# Varying an antibody against the antiterminator Rof

The target is Rof, a transcriptional antiterminator from Ectothiorhodospiraceae, and the binder is an antibody Fv.

Target sequence: MTRPPPYSPMDCERYSELELAIVRRRALRLRWIGRAVTHLEVVYPEDLRTRRHGEYLVLRDQLHRRRFLRLDRITDFSELGPAEVEPAAKSRP

Starting design: VH: QVELVQSGAEVKKPGESLKISCKGSGYDMAFAVVGWVRQAPGKGLEWMGIINGGYSDTRYSPSFQGQVTISADKSISTAYLQWSSLKASDTAMYYCATKLGLPAYDDYWGQGTLVTVSS VL: DIALTQPASVSGSPGQSITISCTGTSSVNIDESSVSWYQQHPGKAPKLMIYDDTHQRSGVSNRFSGSKSGNTASLTISGLQAEDEADYYCSSPDDDEAAFVFGGGTKLTVL

The site spans several strands, including Arg60 and the stretch from His64 to Phe68, along with loops bearing Arg35 and Leu63 and a helix bearing Arg73. Binder residues are marked HC (heavy chain) or LC (light chain), and unmarked residues are the target's. Numbering is sequential along each chain. All structures and binding effects come from a computational model, not from measurement.

## 1. HC R59T

HC R59T leaves predicted affinity about the same, so the starting design stays. HC Arg59 forms a salt bridge with Glu41, which the short, neutral threonine only grazes. The binder shifts and trades contacts elsewhere, and gains such as LC Glu32 pairing with Arg51 may offset the losses.

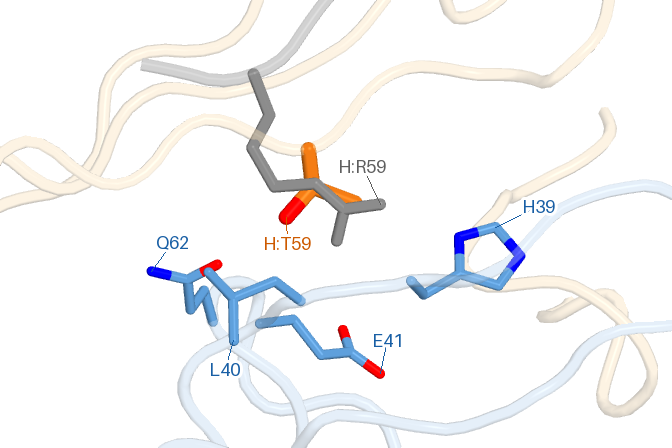
HC R59T near Leu40 and Glu41, with the old side chain gray, the new one orange and target residues blue. These views use one predicted model apiece and draw its polar contacts as dashes; a bond that most other predictions lack is treated as absent in the text.

## 2. LC D95L

With LC D95L, predicted affinity is lower. LC Asp95, in CDR-L3, forms salt bridges with Arg67 and Arg73. The variant cannot be placed reliably, but leucine has no charge to offer these arginines, which probably explains the decline.

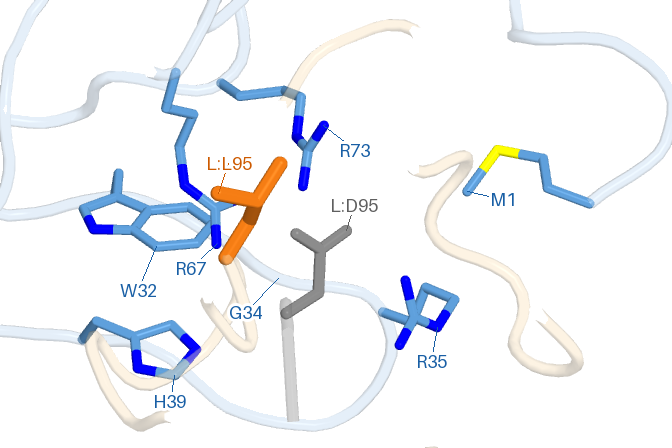
LC D95L overlaid on the earlier pose, near Arg35, Arg67 and Arg73.

## 3. HC V33W and LC A98L

Together, HC V33W and LC A98L improve the modelled interface, and both are carried forward. In CDR-H1, HC Val33 rests against Gln62 and Leu63, while tryptophan presents a broader nonpolar surface to Leu63. LC Ala98 has no stable contact, and its replacement only brushes Leu63 and Arg65. Other contacts rearrange too, so this trial alone credits neither substitution.

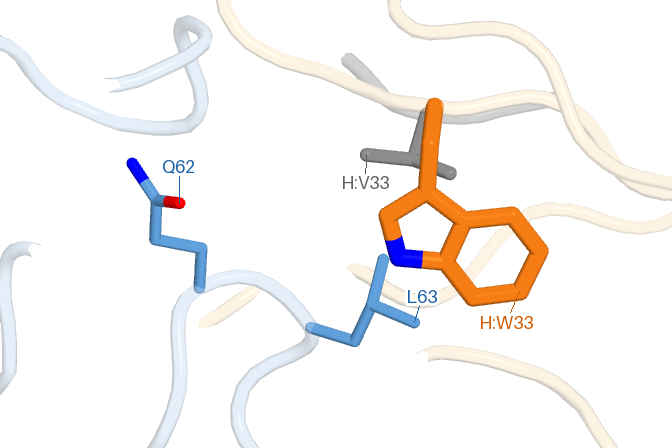
HC V33W beside Gln62 and Leu63, with the old binder overlaid on the new pose.

## 4. HC D57E

The predicted effect of HC D57E is roughly neutral, and it is not kept. Neither acid at this CDR-H2 position touches the target consistently, so the extra length seems to matter little. LC Asp96 loses contact with Ala36 and His39 at no evident cost.

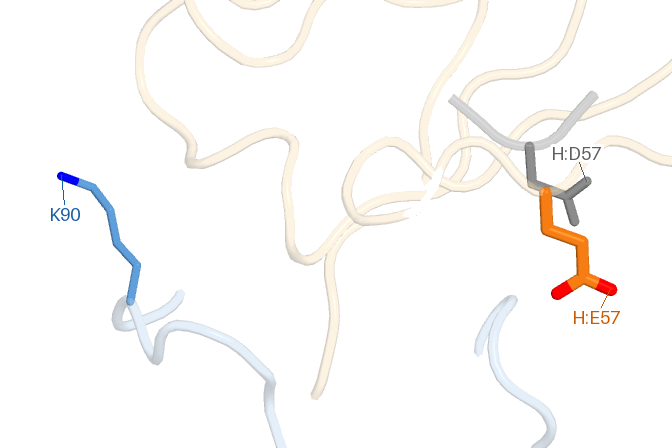
HC D57E with the target's Lys90.

## 5. HC Y55W and LC D96W

A variant with HC Y55W and LC D96W is expected to be a much weaker binder. In the best design so far, HC Tyr55 has no lasting contact, whereas LC Asp96 nestles against Gly34 through Val37 and hydrogen-bonds to the backbone there and to His39. Tryptophan may fit this polar niche poorly, but no dependable pose emerges and the two substitutions cannot be separated.

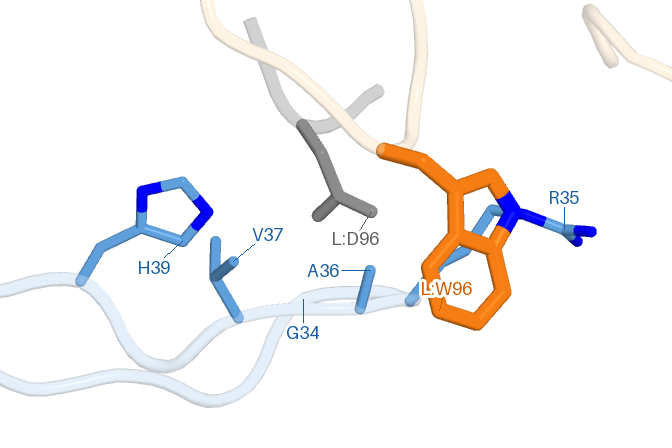
LC D96W overlaid on the earlier pose, near Gly34 through Val37 and His39.

## 6. LC L98P

Predicted affinity is higher with LC L98P, which joins the best design so far. Where leucine only skims Leu63 and Arg65, proline accepts a hydrogen bond from Arg65 through its backbone. The pose adjusts, and LC Glu97 and LC Phe100 also engage Arg65. Proline restricts backbone rotation, so it may hold CDR-L3 in a shape that suits this arginine.

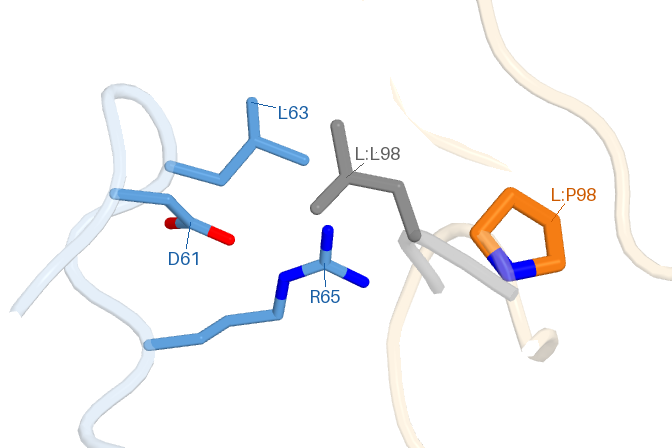
LC L98P near Asp61, Leu63 and Arg65.

## 7. LC D52R

The modelled interface deteriorates sharply with LC D52R. LC Asp52, in CDR-L2, makes a salt bridge with Arg60. The variant's placement is uncertain, but reversing the charge would plausibly turn that attraction into repulsion.

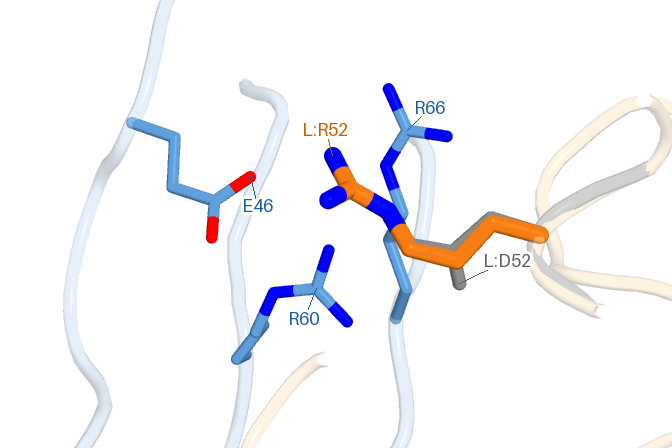
LC D52R overlaid on the earlier pose, near Glu46, Arg60 and Arg66.

## 8. HC W33V

HC W33V, a return to valine, has a negative predicted effect, so tryptophan stays. Both residues lie against Leu63, but only tryptophan hydrogen-bonds to its backbone. The binder also moves, and HC Tyr105 loses its hydrogen bond to Arg60. This single substitution supports a contribution from HC Trp33 that trial 3 could not isolate.

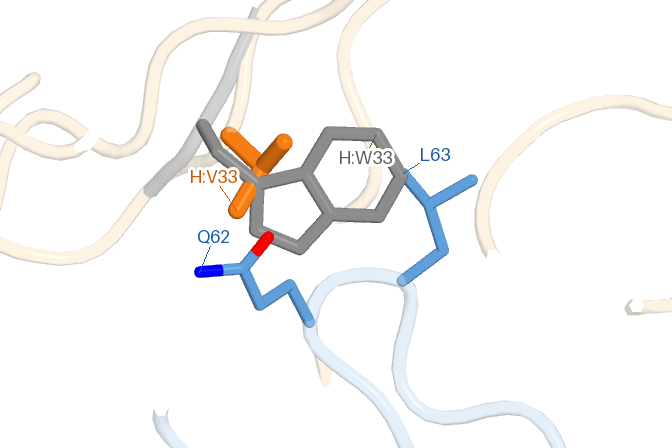
HC W33V beside Gln62 and Leu63, with the old binder overlaid on the new pose.

## 9. HC R59G

HC R59G is expected to give a weaker binder. HC Arg59 now sits near the like-charged Arg65, so removing it might seem helpful. Yet glycine makes no stable contact, and the shifted binder, despite gains at Arg35 and His39, parts HC Ile50 from Leu63 and HC Tyr105 from Arg60. Since threonine is tolerated in the starting design, glycine's flexibility may matter more than the lost charge.

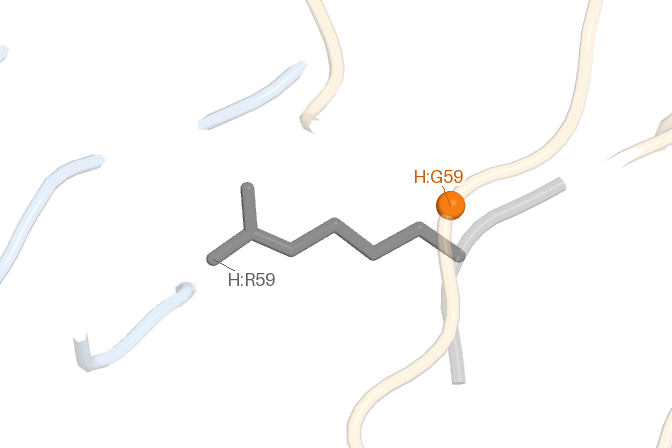
HC R59G, with the old binder overlaid on the new pose and no target residue close enough to draw.

## 10. LC D95Q

Predicted affinity is far lower with LC D95Q. The aspartate lies against Trp32 and Gly34, hydrogen-bonds with Arg35 and His39, and pairs with Arg73. In an altered pose, glutamine scarcely reaches Trp32 and Arg73. Polarity alone apparently cannot replace a short, charged side chain.

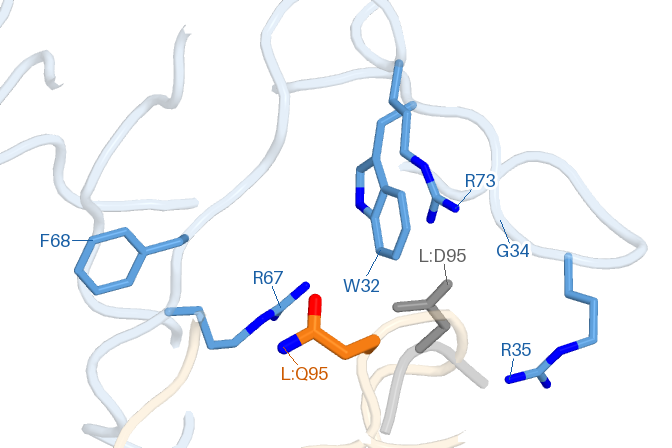
LC D95Q near Trp32, Gly34, Arg35 and Arg73.

## 11. LC S34P

LC S34P has a strongly negative predicted effect. LC Ser34, in CDR-L1, hydrogen-bonds to the backbone of Arg66 through both its own backbone and its hydroxyl. Proline has neither an amide hydrogen nor a hydroxyl, so it probably breaks this pairing, although there is no trustworthy pose to confirm it.

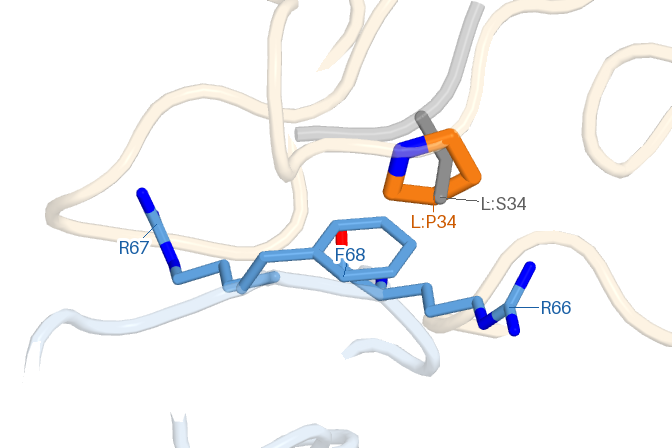
LC S34P overlaid on the earlier pose, beside Arg66, Arg67 and Phe68.

## 12. HC Y105N and LC D52M

When HC Y105N is combined with LC D52M, the modelled interface deteriorates greatly. HC Tyr105, in CDR-H3, leans on and hydrogen-bonds with Arg60 and His64, while LC Asp52 supplies Arg60 with an opposite charge. The variant has no reliable pose. Losing the ring, the charge or both could be responsible.

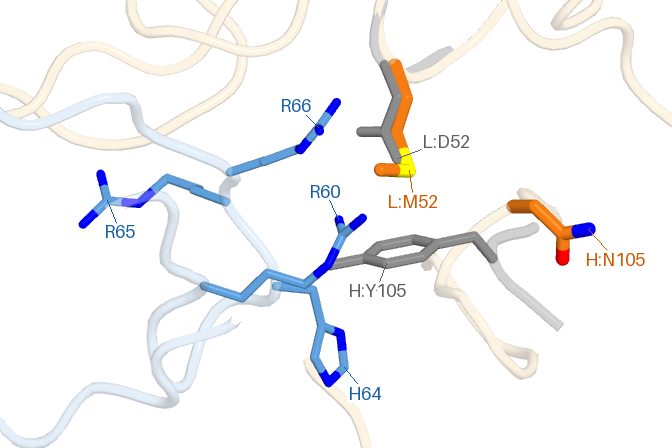
HC Y105N and LC D52M overlaid on the earlier pose, near Arg60, His64 and Arg66.

## 13. LC D95Y

The LC D95Y variant is expected to be a far weaker binder. Tyrosine cannot reproduce the aspartate's salt bridge to Arg73, and its ring may crowd Trp32 and Gly34. Both explanations are inferences, as the variant's position is unresolved.

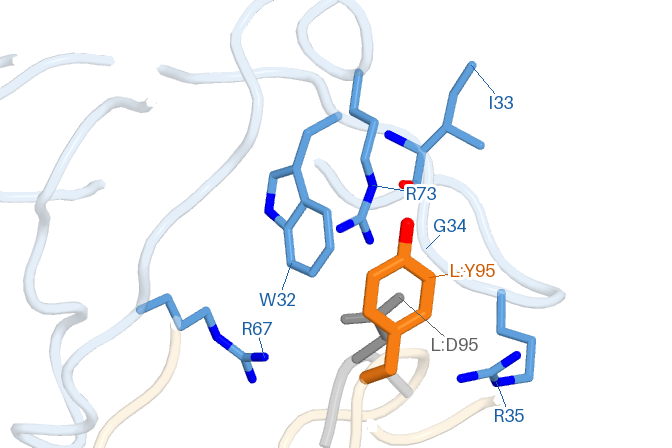
LC D95Y overlaid on the earlier pose, near Trp32, Gly34 and Arg73.

## 14. LC S33W

The predicted effect of LC S33W is positive, and it is carried forward. This CDR-L1 serine makes only glancing contact with Arg66 through Phe68, whereas tryptophan settles against Arg67. Aromatic rings pair well with arginine's flat, charged end, which may outweigh the loss of a backbone hydrogen bond between LC Asp94 and Arg67.

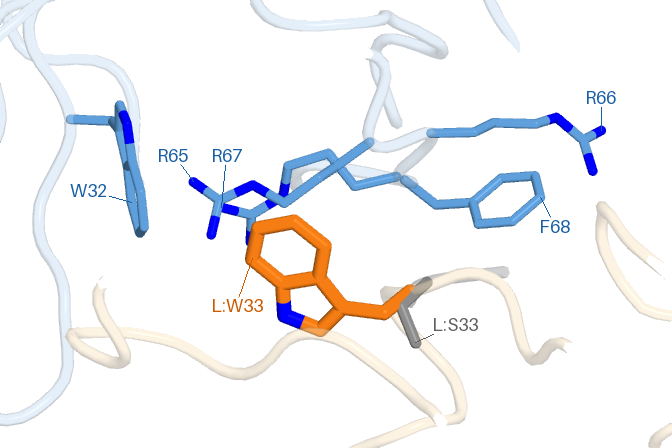
LC S33W near the target's Trp32 and Arg65 through Phe68.

## 15. LC S34W and LC A99Q

LC S34W with LC A99Q makes predicted affinity much lower. Beforehand, LC Ser34 pairs closely with the Arg66 backbone, and the backbone of LC Ala99 bonds to Arg65. Larger side chains could obstruct either approach, but the variant cannot be positioned with confidence and neither substitution can be singled out.

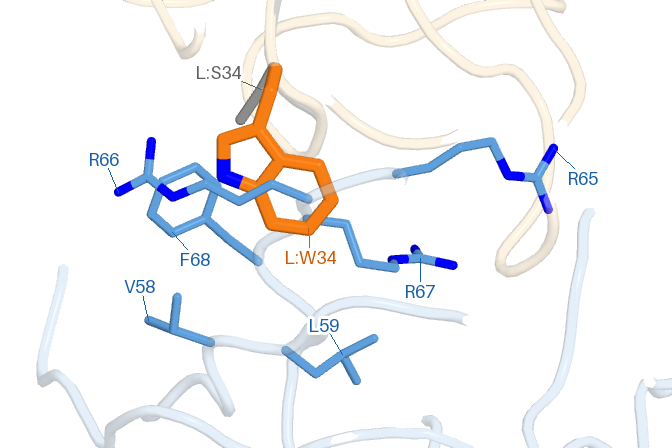
LC S34W overlaid on the earlier pose, near Val58, Leu59 and Arg65 through Phe68.

## 16. LC D95Q

Tried again with LC Trp33 present, LC D95Q has a large negative predicted effect. The aspartate here bridges Arg67 and Arg73, while glutamine merely brushes Arg35. Nearby, LC Asp96 loses Val37 and LC Pro98 loses its bond to Arg65, suggesting that the acid helps anchor the whole loop.

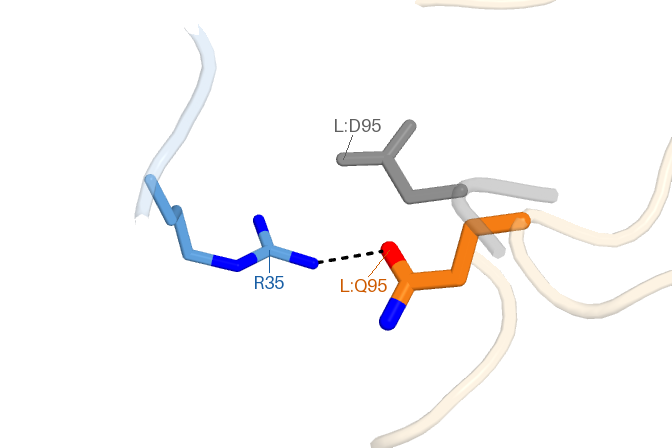
LC D95Q beside Arg35, with the old binder overlaid on the new pose.

## 17. LC D96S

With LC D96S, the modelled interface deteriorates severely. Serine keeps none of the aspartate's contacts with Gly34 through Val37 or His39. The binder shifts, and CDR-L1 loses contacts with Arg35, Tyr56 and Arg66. A small hydroxyl seems unable to stand in for a carboxylate that accepts hydrogen bonds from several directions.

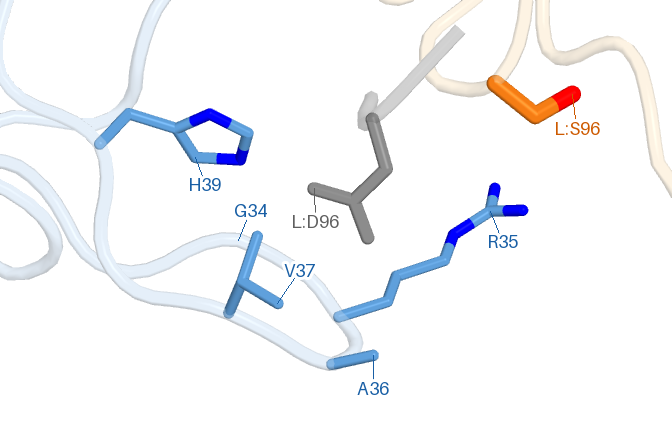
LC D96S near Gly34 through Val37 and His39.

## The resulting design

The best design overall comes from trial 14 and differs from the start by HC V33W, LC S33W and LC A98P. Its interface is modelled with confidence, and its predicted affinity is far higher than the starting design's.

Final design: VH: QVELVQSGAEVKKPGESLKISCKGSGYDMAFAWVGWVRQAPGKGLEWMGIINGGYSDTRYSPSFQGQVTISADKSISTAYLQWSSLKASDTAMYYCATKLGLPAYDDYWGQGTLVTVSS VL: DIALTQPASVSGSPGQSITISCTGTSSVNIDEWSVSWYQQHPGKAPKLMIYDDTHQRSGVSNRFSGSKSGNTASLTISGLQAEDEADYYCSSPDDDEPAFVFGGGTKLTVL

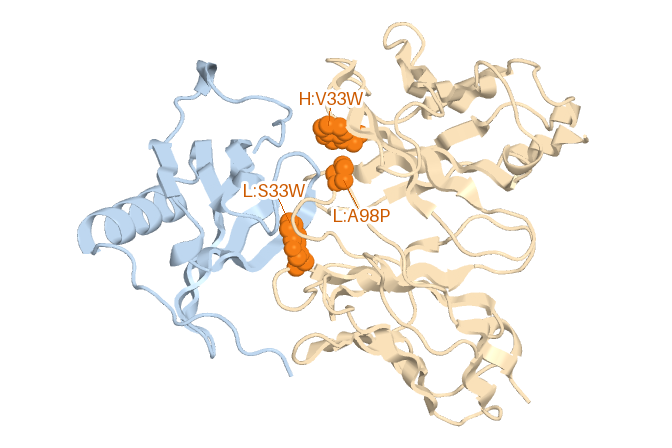
The final complex, with the target pale blue, the binder pale orange and side chains that differ from the start as orange spheres.

## What this target wants

The predictions favor light-chain acids facing this arginine-rich surface. LC Asp95 pairs with Arg67 and Arg73, and leucine, glutamine and tyrosine all fare worse there. LC Asp52 pairs with Arg60, while LC Asp96 hydrogen-bonds to His39 and the backbone of Arg35 and Ala36.

They also favor close backbone contact along the target's strand, with small LC Ser34 at Arg66 and rigid LC Pro98 at Arg65. Aromatic side chains surround this core: HC Trp33 on Leu63, LC Trp33 on Arg67, and HC Tyr105 on Arg60 and His64, although the tyrosine is never tested alone.

The modelled results argue against neutralizing or reversing the three aspartates, against proline and possibly bulk at LC position 34, and against glycine at HC position 59. Tryptophan and proline appear to help where they add to a modest contact, and are best kept away from residues already closely hydrogen-bonded to the target.